# Reading an antibody interface, mutant by mutant

The target is a pyridoxamine 5'-phosphate oxidase N-terminal domain-containing protein from Actinomycetes: MQTPLDLLGRTPYVELTTFRRDGTPVPTPVWLVRDGDELLVWTNPQAGKVKRLRRDPRALLAPCTRRGRPLGRPVAATGRVLPGAETSGRVMPGLYRKYGWTARMTQLPNRIAALLGRPEREPGGLALVLEPSSGAAGERPAAGPDPRD

The starting binder is an antibody Fv: VH: QVQLVESGGGVVRPGRSLRLSCAASGFTFRYYWMNWVRQAPGKGLEWVAYINRSGSEKYYRDSVKGRFTISRDDSKNTLYLQMNSLRTEDTAVYYCARDPGGLSDPYNDDQLTEVWGLGTTVTVSS VL: DIVMTQSPLSLSVTPGEPASISCRSSQSLLFSDGLSVLDWYLQKPGHSPQLLIYLASFRDSGVPDRFSGSGSGTEYTLKISRVEAEDVGVYYCMQMLEEPFTFGQGTKLEIK

Computed backbone of the complex, before any changes:
């Protein structure tokens, strides 16, 4: 059966939830790719989710539609912000493999900037590690038709 | 315990209106997308509408679009279905249902399952 | 609208024996990479529906492992490896890939 890690890595869109200082959850749909035990997210390095994750590494991940409608239960994760070089080396190649042409189109502004002799924008990246079930109803190992509790 | 309780059903003539309510308890209501689903007597299930967490996105099946309005009041933990211009084919038991995959805090939530209410009966007849 | 067609519409099963219910969609339900947005529900007599399987093959919390889902594209199957008396009711498949979301006609499962 599929694990939560495998499910999320294969889902085209994942709702990433990060938290404000007061604990308020902030959900945003993201693209992500699996790399070993980590899930890697490409994002704008100036996005609020990057700032929130630097302060509070807690996160939730759930499969979702392009518009953010949840398709399954959330899984708890711990995240870290990646340096731009690591993002370019680890995240971007995975995005091109998973999302193909649509991922390549996201780089058009950088390609235009390079043609005009201007500095390219550094990509923002996040790495997320799923938390093991901690006795809460979170990620059960019953991947596939896993019980959610 | 997680619970959804519908109310506001009744018997009405065609062309009249009803407002269904769905009271939520035992979970953080504002974290979930919500649905209305109905079941005509002796028939199968039929999805009616959904609303996202903020209330900014709503979607309806074609047969009710323009007549029904889904809404939510997070301060009261209540989902609503305003049903105008009712027709005999709207006769059904109406269920509210919580989508799975809300923003449930793993530290506070024992059950992250899809939840349905018990239903409320709407009968439209002359 | 995506039309969901279930087969059979009714079946009687001896307790302890397996059961299998098929669901066909008029369009592919593939979302991506072998993931299909197809759910299975059970409505027990006198009760509201309950989710059994989501994304074609993932069991919901608390669902016994004798229930399993499989399939991809336009063809899906719910299997019960060993039917018990508590499994009586009407089973529905439902697609949630595209609005309006649609259910199959239902399959009534009875005990012989």

The site centers on the target loop from R67 to P74, flanked by a helical patch around L7 and a strand surface carrying E15, P25 and P27. Binder residues are marked HC (heavy chain) or LC (light chain) and numbered sequentially along each chain; unmarked residues belong to the target. All structures and binding effects here come from computation, not experiment.

## LC R59->A and LC D60->S

Neither of these charged CDR-L2 residues steadily touches the target. Does replacing them matter?

Prediction: The mutant ranks lower than the start. The pose shifts, separating HC Y50 from R69 and breaking the hydrogen bond from LC S32 to the R10 backbone. The original pair may support the interface indirectly.

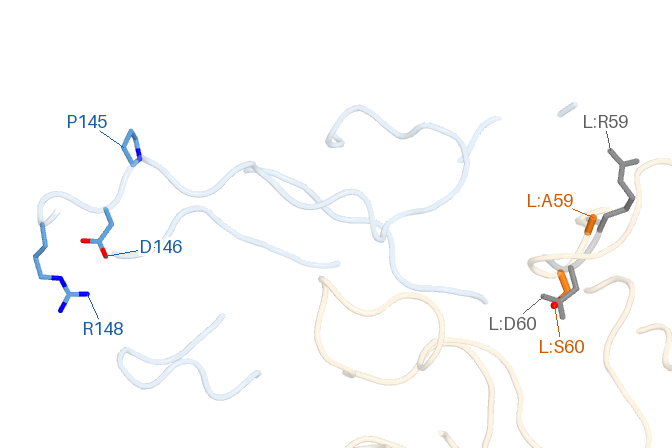
LC R59->A and LC D60->S, with old side chains gray, new ones orange, and target P145, D146 and R148 blue. Here and below, any dashes link polar atoms that lie close in one sampled model; only those that persist from model to model count as bonds in the text.

## HC W33->E

This CDR-H1 tryptophan lies against G68, R69 and P70. What does glutamate do in its place?

Prediction: Binding is predicted to be greatly reduced, and no reliable pose emerges. A possible attraction to R69 apparently cannot replace a broad ring covering the loop.

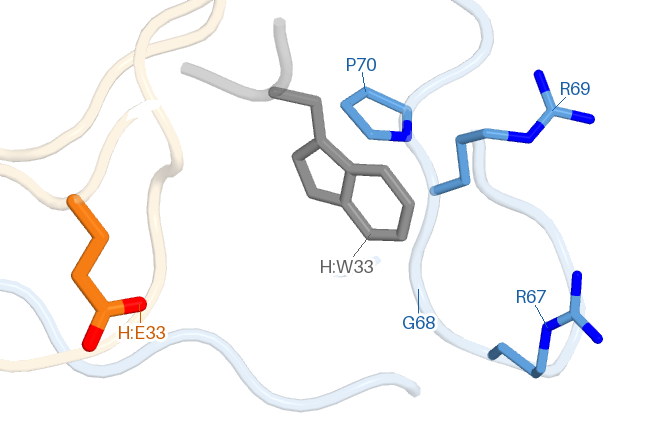
HC W33->E, overlaid on the earlier pose, with target R67 through P70.

## HC R53->Q and LC F58->M

HC R53 in CDR-H2 forms a salt bridge with E15, while LC F58 in CDR-L2 meets Q2 and L7. How do glutamine and methionine compare?

Prediction: The pair is expected to reduce affinity. The pose is uncertain, so the lost charge, the lost ring or both could be responsible.

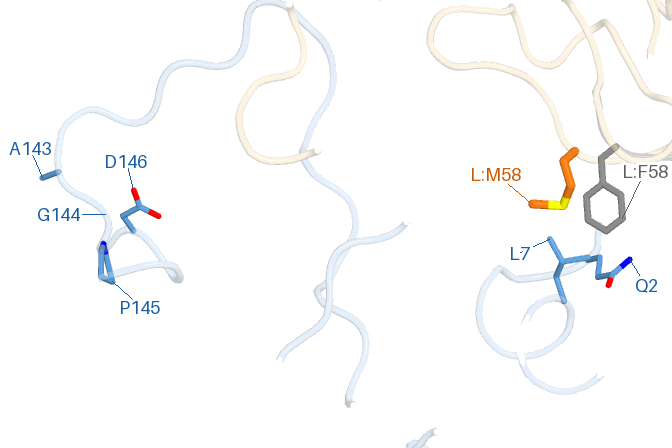
LC F58->M with target Q2, L7 and A143 through D146.

## LC M96->K

This CDR-L3 methionine hydrogen-bonds to R69 through its backbone. What follows from making it lysine?

Prediction: Predicted binding is greatly improved, and this becomes the best design so far. The backbone bond persists, and HC D109 gains a salt bridge with R73. Lysine adds no target contact itself, suggesting an indirect effect on how the loops sit.

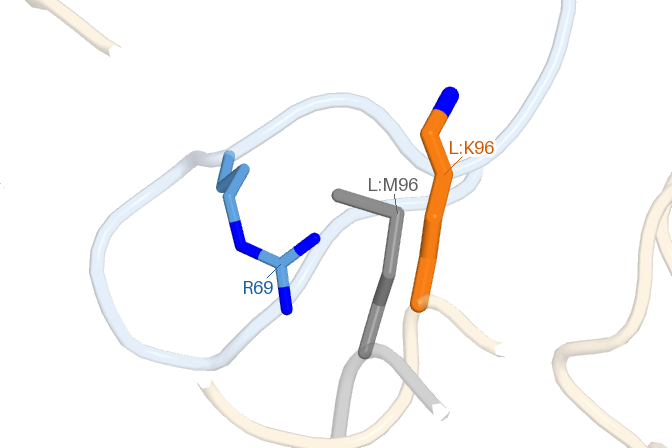
LC M96->K with target R69.

## HC R53->S and LC S61->T

HC R53 pairs with E15, and LC S61 in CDR-L2 hydrogen-bonds to R73. How do serine and threonine fare?

Prediction: This mutant ranks far lower than the best design so far. LC T61 keeps the hydrogen bond and HC D99 gains contact with P70, but HC S53 has no steady partner. The missing salt bridge is the likeliest cause, though neither mutation is tested alone.

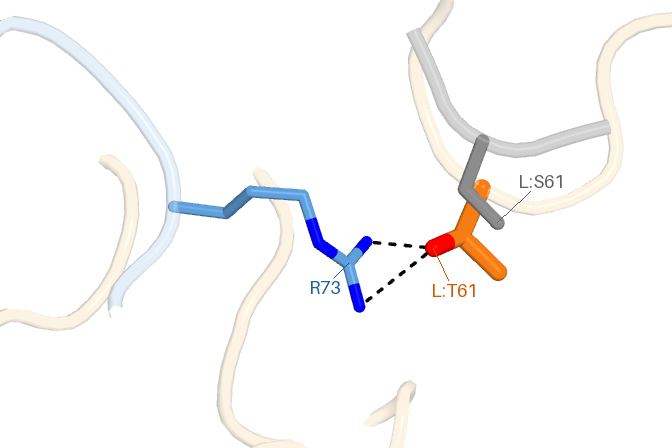
LC S61->T with target R73.

## HC G101->E and HC S104->M

In CDR-H3, HC G101 grazes E15, G72 and P74, and HC S104 brushes L60. What happens when both grow?

Prediction: The mutations are predicted to be very harmful, leaving no dependable pose. The loop may lack room for them, or the new glutamate may repel E15.

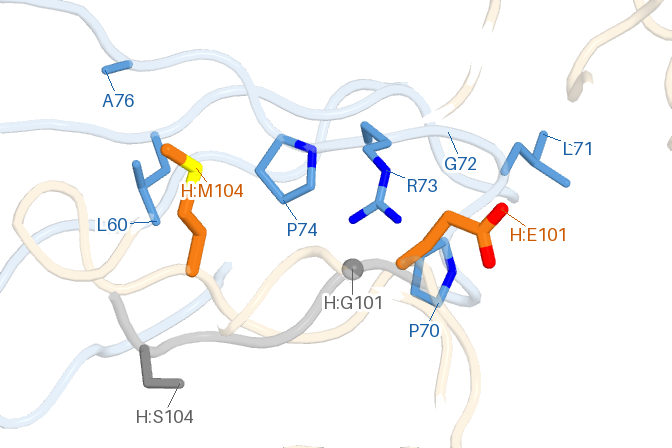
HC G101->E and HC S104->M with target L60, P70 through P74, and A76.

## HC Y107->L and LC F31->R

HC Y107 in CDR-H3 contacts A76 and R140 and hydrogen-bonds to E131. LC F31 in CDR-L1 covers P12, C64 and L71. What comes of exchanging both rings?

Prediction: Expected affinity is sharply reduced. HC L107 only skims R140, and LC R31 retains just P12. LC D33 gains T11 and P12, but LC S32 loses R10 and P12, and LC V37 loses L71. Lost hydrogen bonds and a charge on a largely nonpolar patch may both contribute.

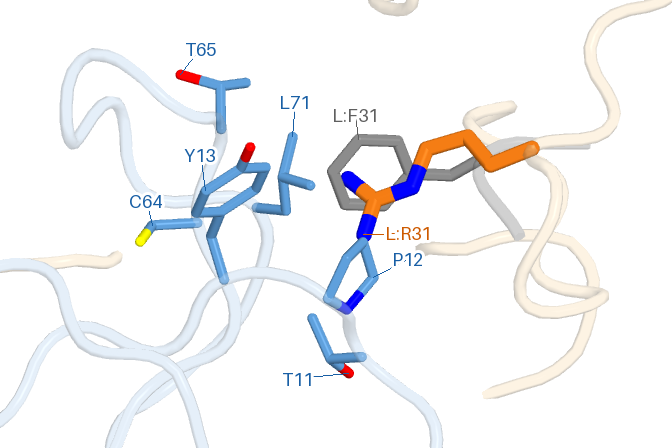
LC F31->R with target P12, C64 and L71.

## HC Y107->W and LC L35->E

HC Y107 hydrogen-bonds to E131, while LC L35 in CDR-L1 rests on L7, R10 and T11. How does the site receive a larger ring and an acid?

Prediction: The mutant ranks much lower. LC E35 keeps L7 and forms a salt bridge with R10, yet HC W107 makes only glancing contacts and LC S32 again loses its hold. The new charge pair seems insufficient to offset the lost packing and hydrogen bonds.

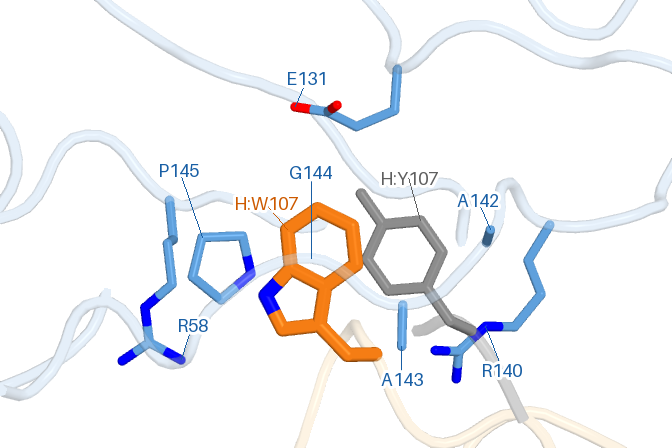
HC Y107->W with target R58, E131 and R140.

## HC Y31->M and LC L97->Q

HC Y31 in CDR-H1 sits against P25, and LC L97 in CDR-L3 scarcely reaches R69. Which way do these substitutions move the design?

Prediction: Modelled binding is reduced. HC M31 touches P25 and P27, and HC R53 also reaches P27, but HC L103 loses P27 and LC F31 loses C64. This reshuffling does not clearly explain the result.

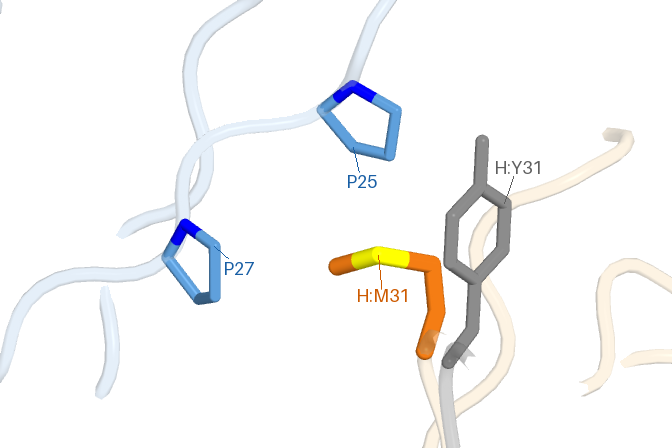
HC Y31->M with target P25 and P27.

## LC F31->L

LC F31 spans P12, C64 and L71. What does a smaller nonpolar side chain do here?

Prediction: Leucine is expected to enhance affinity and is carried forward. It keeps only P12, while HC P100 picks up L71. HC W33 loses G68, and HC L112 loses R73 and P74, so contacts alone do not explain the gain. Arginine here also kept only P12, hinting that nonpolar character matters more than reach, though that mutant carried a second mutation.

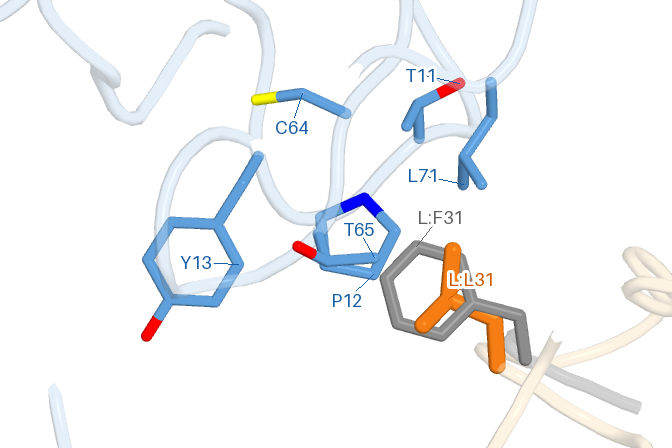
LC F31->L with target P12, C64 and L71.

## HC Y50->W and LC Y54->I

HC Y50 in CDR-H2 leans on R69, and the framework residue LC Y54 on G72. What is the effect of replacing both tyrosines?

Prediction: Predicted binding is essentially unchanged, and the tyrosines stay. Both replacements touch the target only lightly, while LC E99 gains a salt bridge with R67 that may compensate.

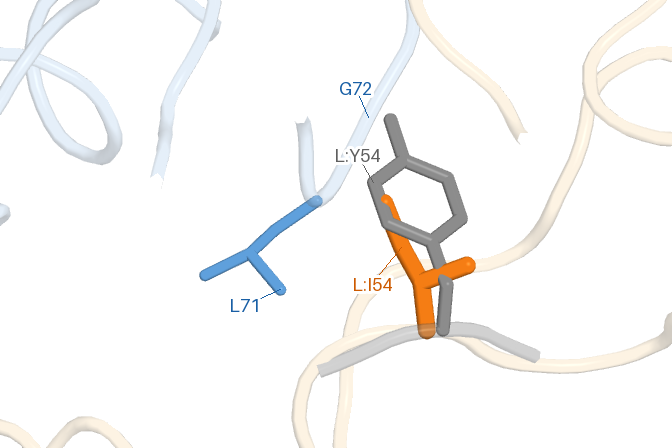
LC Y54->I with target L71 and G72.

## HC G102->P and HC L103->S

In CDR-H3, HC G102 hardly meets P74, while HC L103 covers T17, P25 and P27. How does proline followed by serine compare?

Prediction: The pair is predicted to be helpful and joins the best design so far. The pose shifts and HC P102 takes over T17, P25 and P27, leaving HC S103 with faint contacts. Packing grows at G68 and P70 but recedes at L71 and A76. Proline may stiffen the loop while covering the same patch, although its contribution is not isolated.

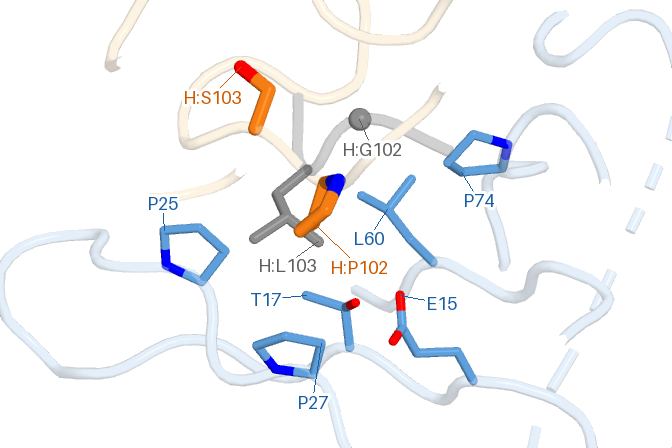
HC G102->P and HC L103->S with target T17, P25, P27 and P74.

## LC S61->K

LC S61 now lies at the fringe of R73. What happens with a long, positive side chain there?

Prediction: The mutant ranks about the same and is not kept. Lysine lies along R73, while HC P100 loses P70. Any packing benefit may be offset by that loss or by the like charges.

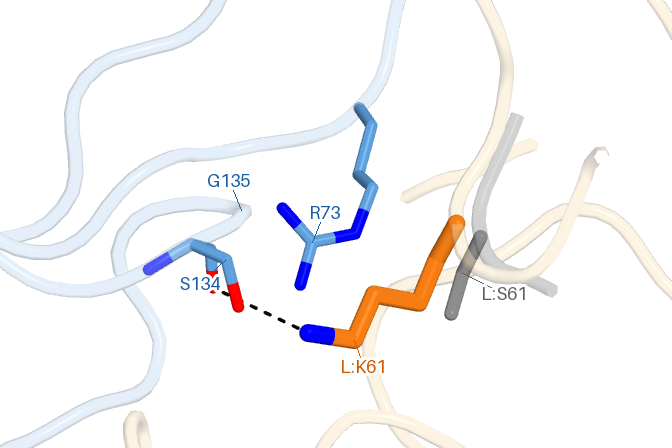
LC S61->K with target R73, S134 and G135.

## LC G34->L

This CDR-L1 glycine makes passing contact with Q2 and R10. Does giving it a side chain change anything?

Prediction: The mutation is predicted to be harmless but brings no clear gain, so glycine stays. Leucine presses against R10 and its backbone hydrogen-bonds to Q2, while HC P100 loses P70. These changes may roughly cancel.

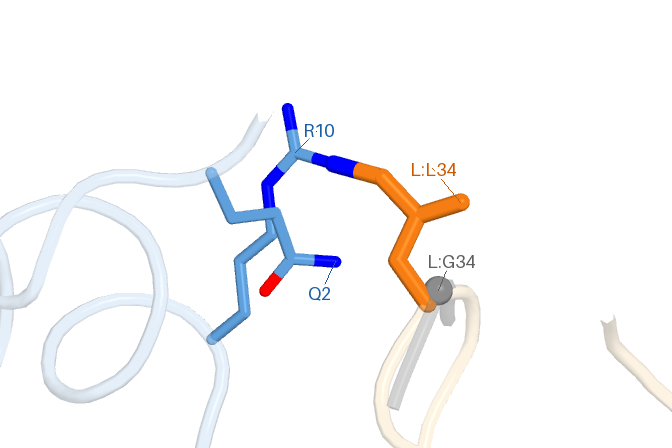
LC G34->L with target Q2 and R10.

## HC P100->L and LC S61->E

HC P100 in CDR-H3 rests on P70 and G72, and LC S61 just reaches R73. How do leucine and glutamate perform?

Prediction: Computed binding is reduced. HC L100 contacts G72 and R73, and LC E61 meets R73 without a salt bridge. HC D99 loses P70, HC P102 loses P25, and HC Y107 loses its packing against E131. Losses along CDR-H3 suggest that the proline shapes the loop, though glutamate may share responsibility.

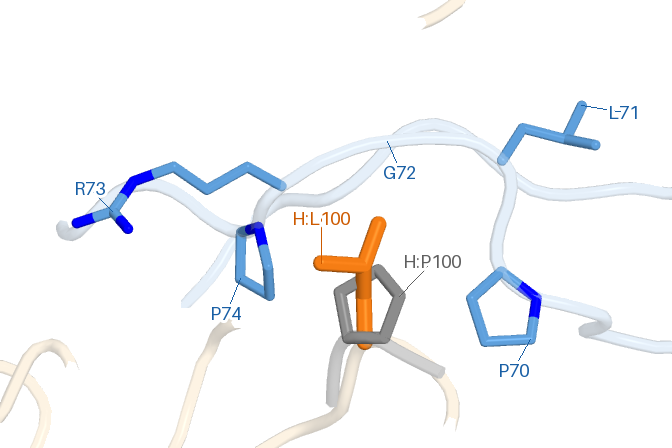
HC P100->L with target P70 through P74.

## What this target wants from a binder

The best design overall ranks far higher than the start and has a confidently modelled interface. It carries LC M96->K, LC F31->L, HC G102->P and HC L103->S: VH: QVQLVESGGGVVRPGRSLRLSCAASGFTFRYYWMNWVRQAPGKGLEWVAYINRSGSEKYYRDSVKGRFTISRDDSKNTLYLQMNSLRTEDTAVYYCARDPGPSSDPYNDDQLTEVWGLGTTVTVSS VL: DIVMTQSPLSLSVTPGEPASISCRSSQSLLLSDGLSVLDWYLQKPGHSPQLLIYLASFRDSGVPDRFSGSGSGTEYTLKISRVEAEDVGVYYCMQKLEEPFTFGQGTKLEIK

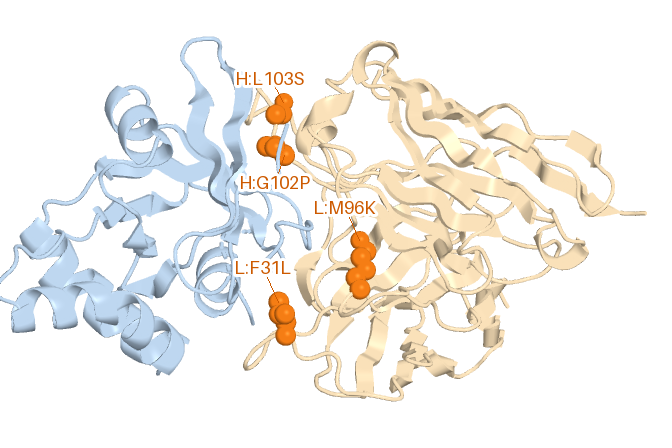
The final complex, with the target pale blue, the binder pale orange and side chains that differ from the start as orange spheres.

On the central target loop, the predictions favor a broad aromatic at HC W33 and lysine at LC 96. In the final model, R69 is held by the backbones of LC K96 and LC L97, a salt bridge from LC E99, and the rings of HC Y50 and LC F101. The acidic HC D109 pairs with R73.

On the strand surface, they favor a positive HC R53 opposite E15, and a CDR-H3 with prolines at HC 100 and HC 102, small residues at HC 101, HC 103 and HC 104, and HC Y107 hydrogen-bonding to E131. Around L7 and P12, they favor nonpolar LC L31, LC L35 and LC F58, with LC S32 bonded to the R10 backbone. Many of these preferences rest on paired mutations and remain tentative.

The predictions argue against putting charges at HC 33, HC 101, LC 31 or LC 35, removing the E15 salt bridge, or replacing LC R59 and LC D60 together. Extra contacts at LC 34 or LC 61 bring no expected gain on their own.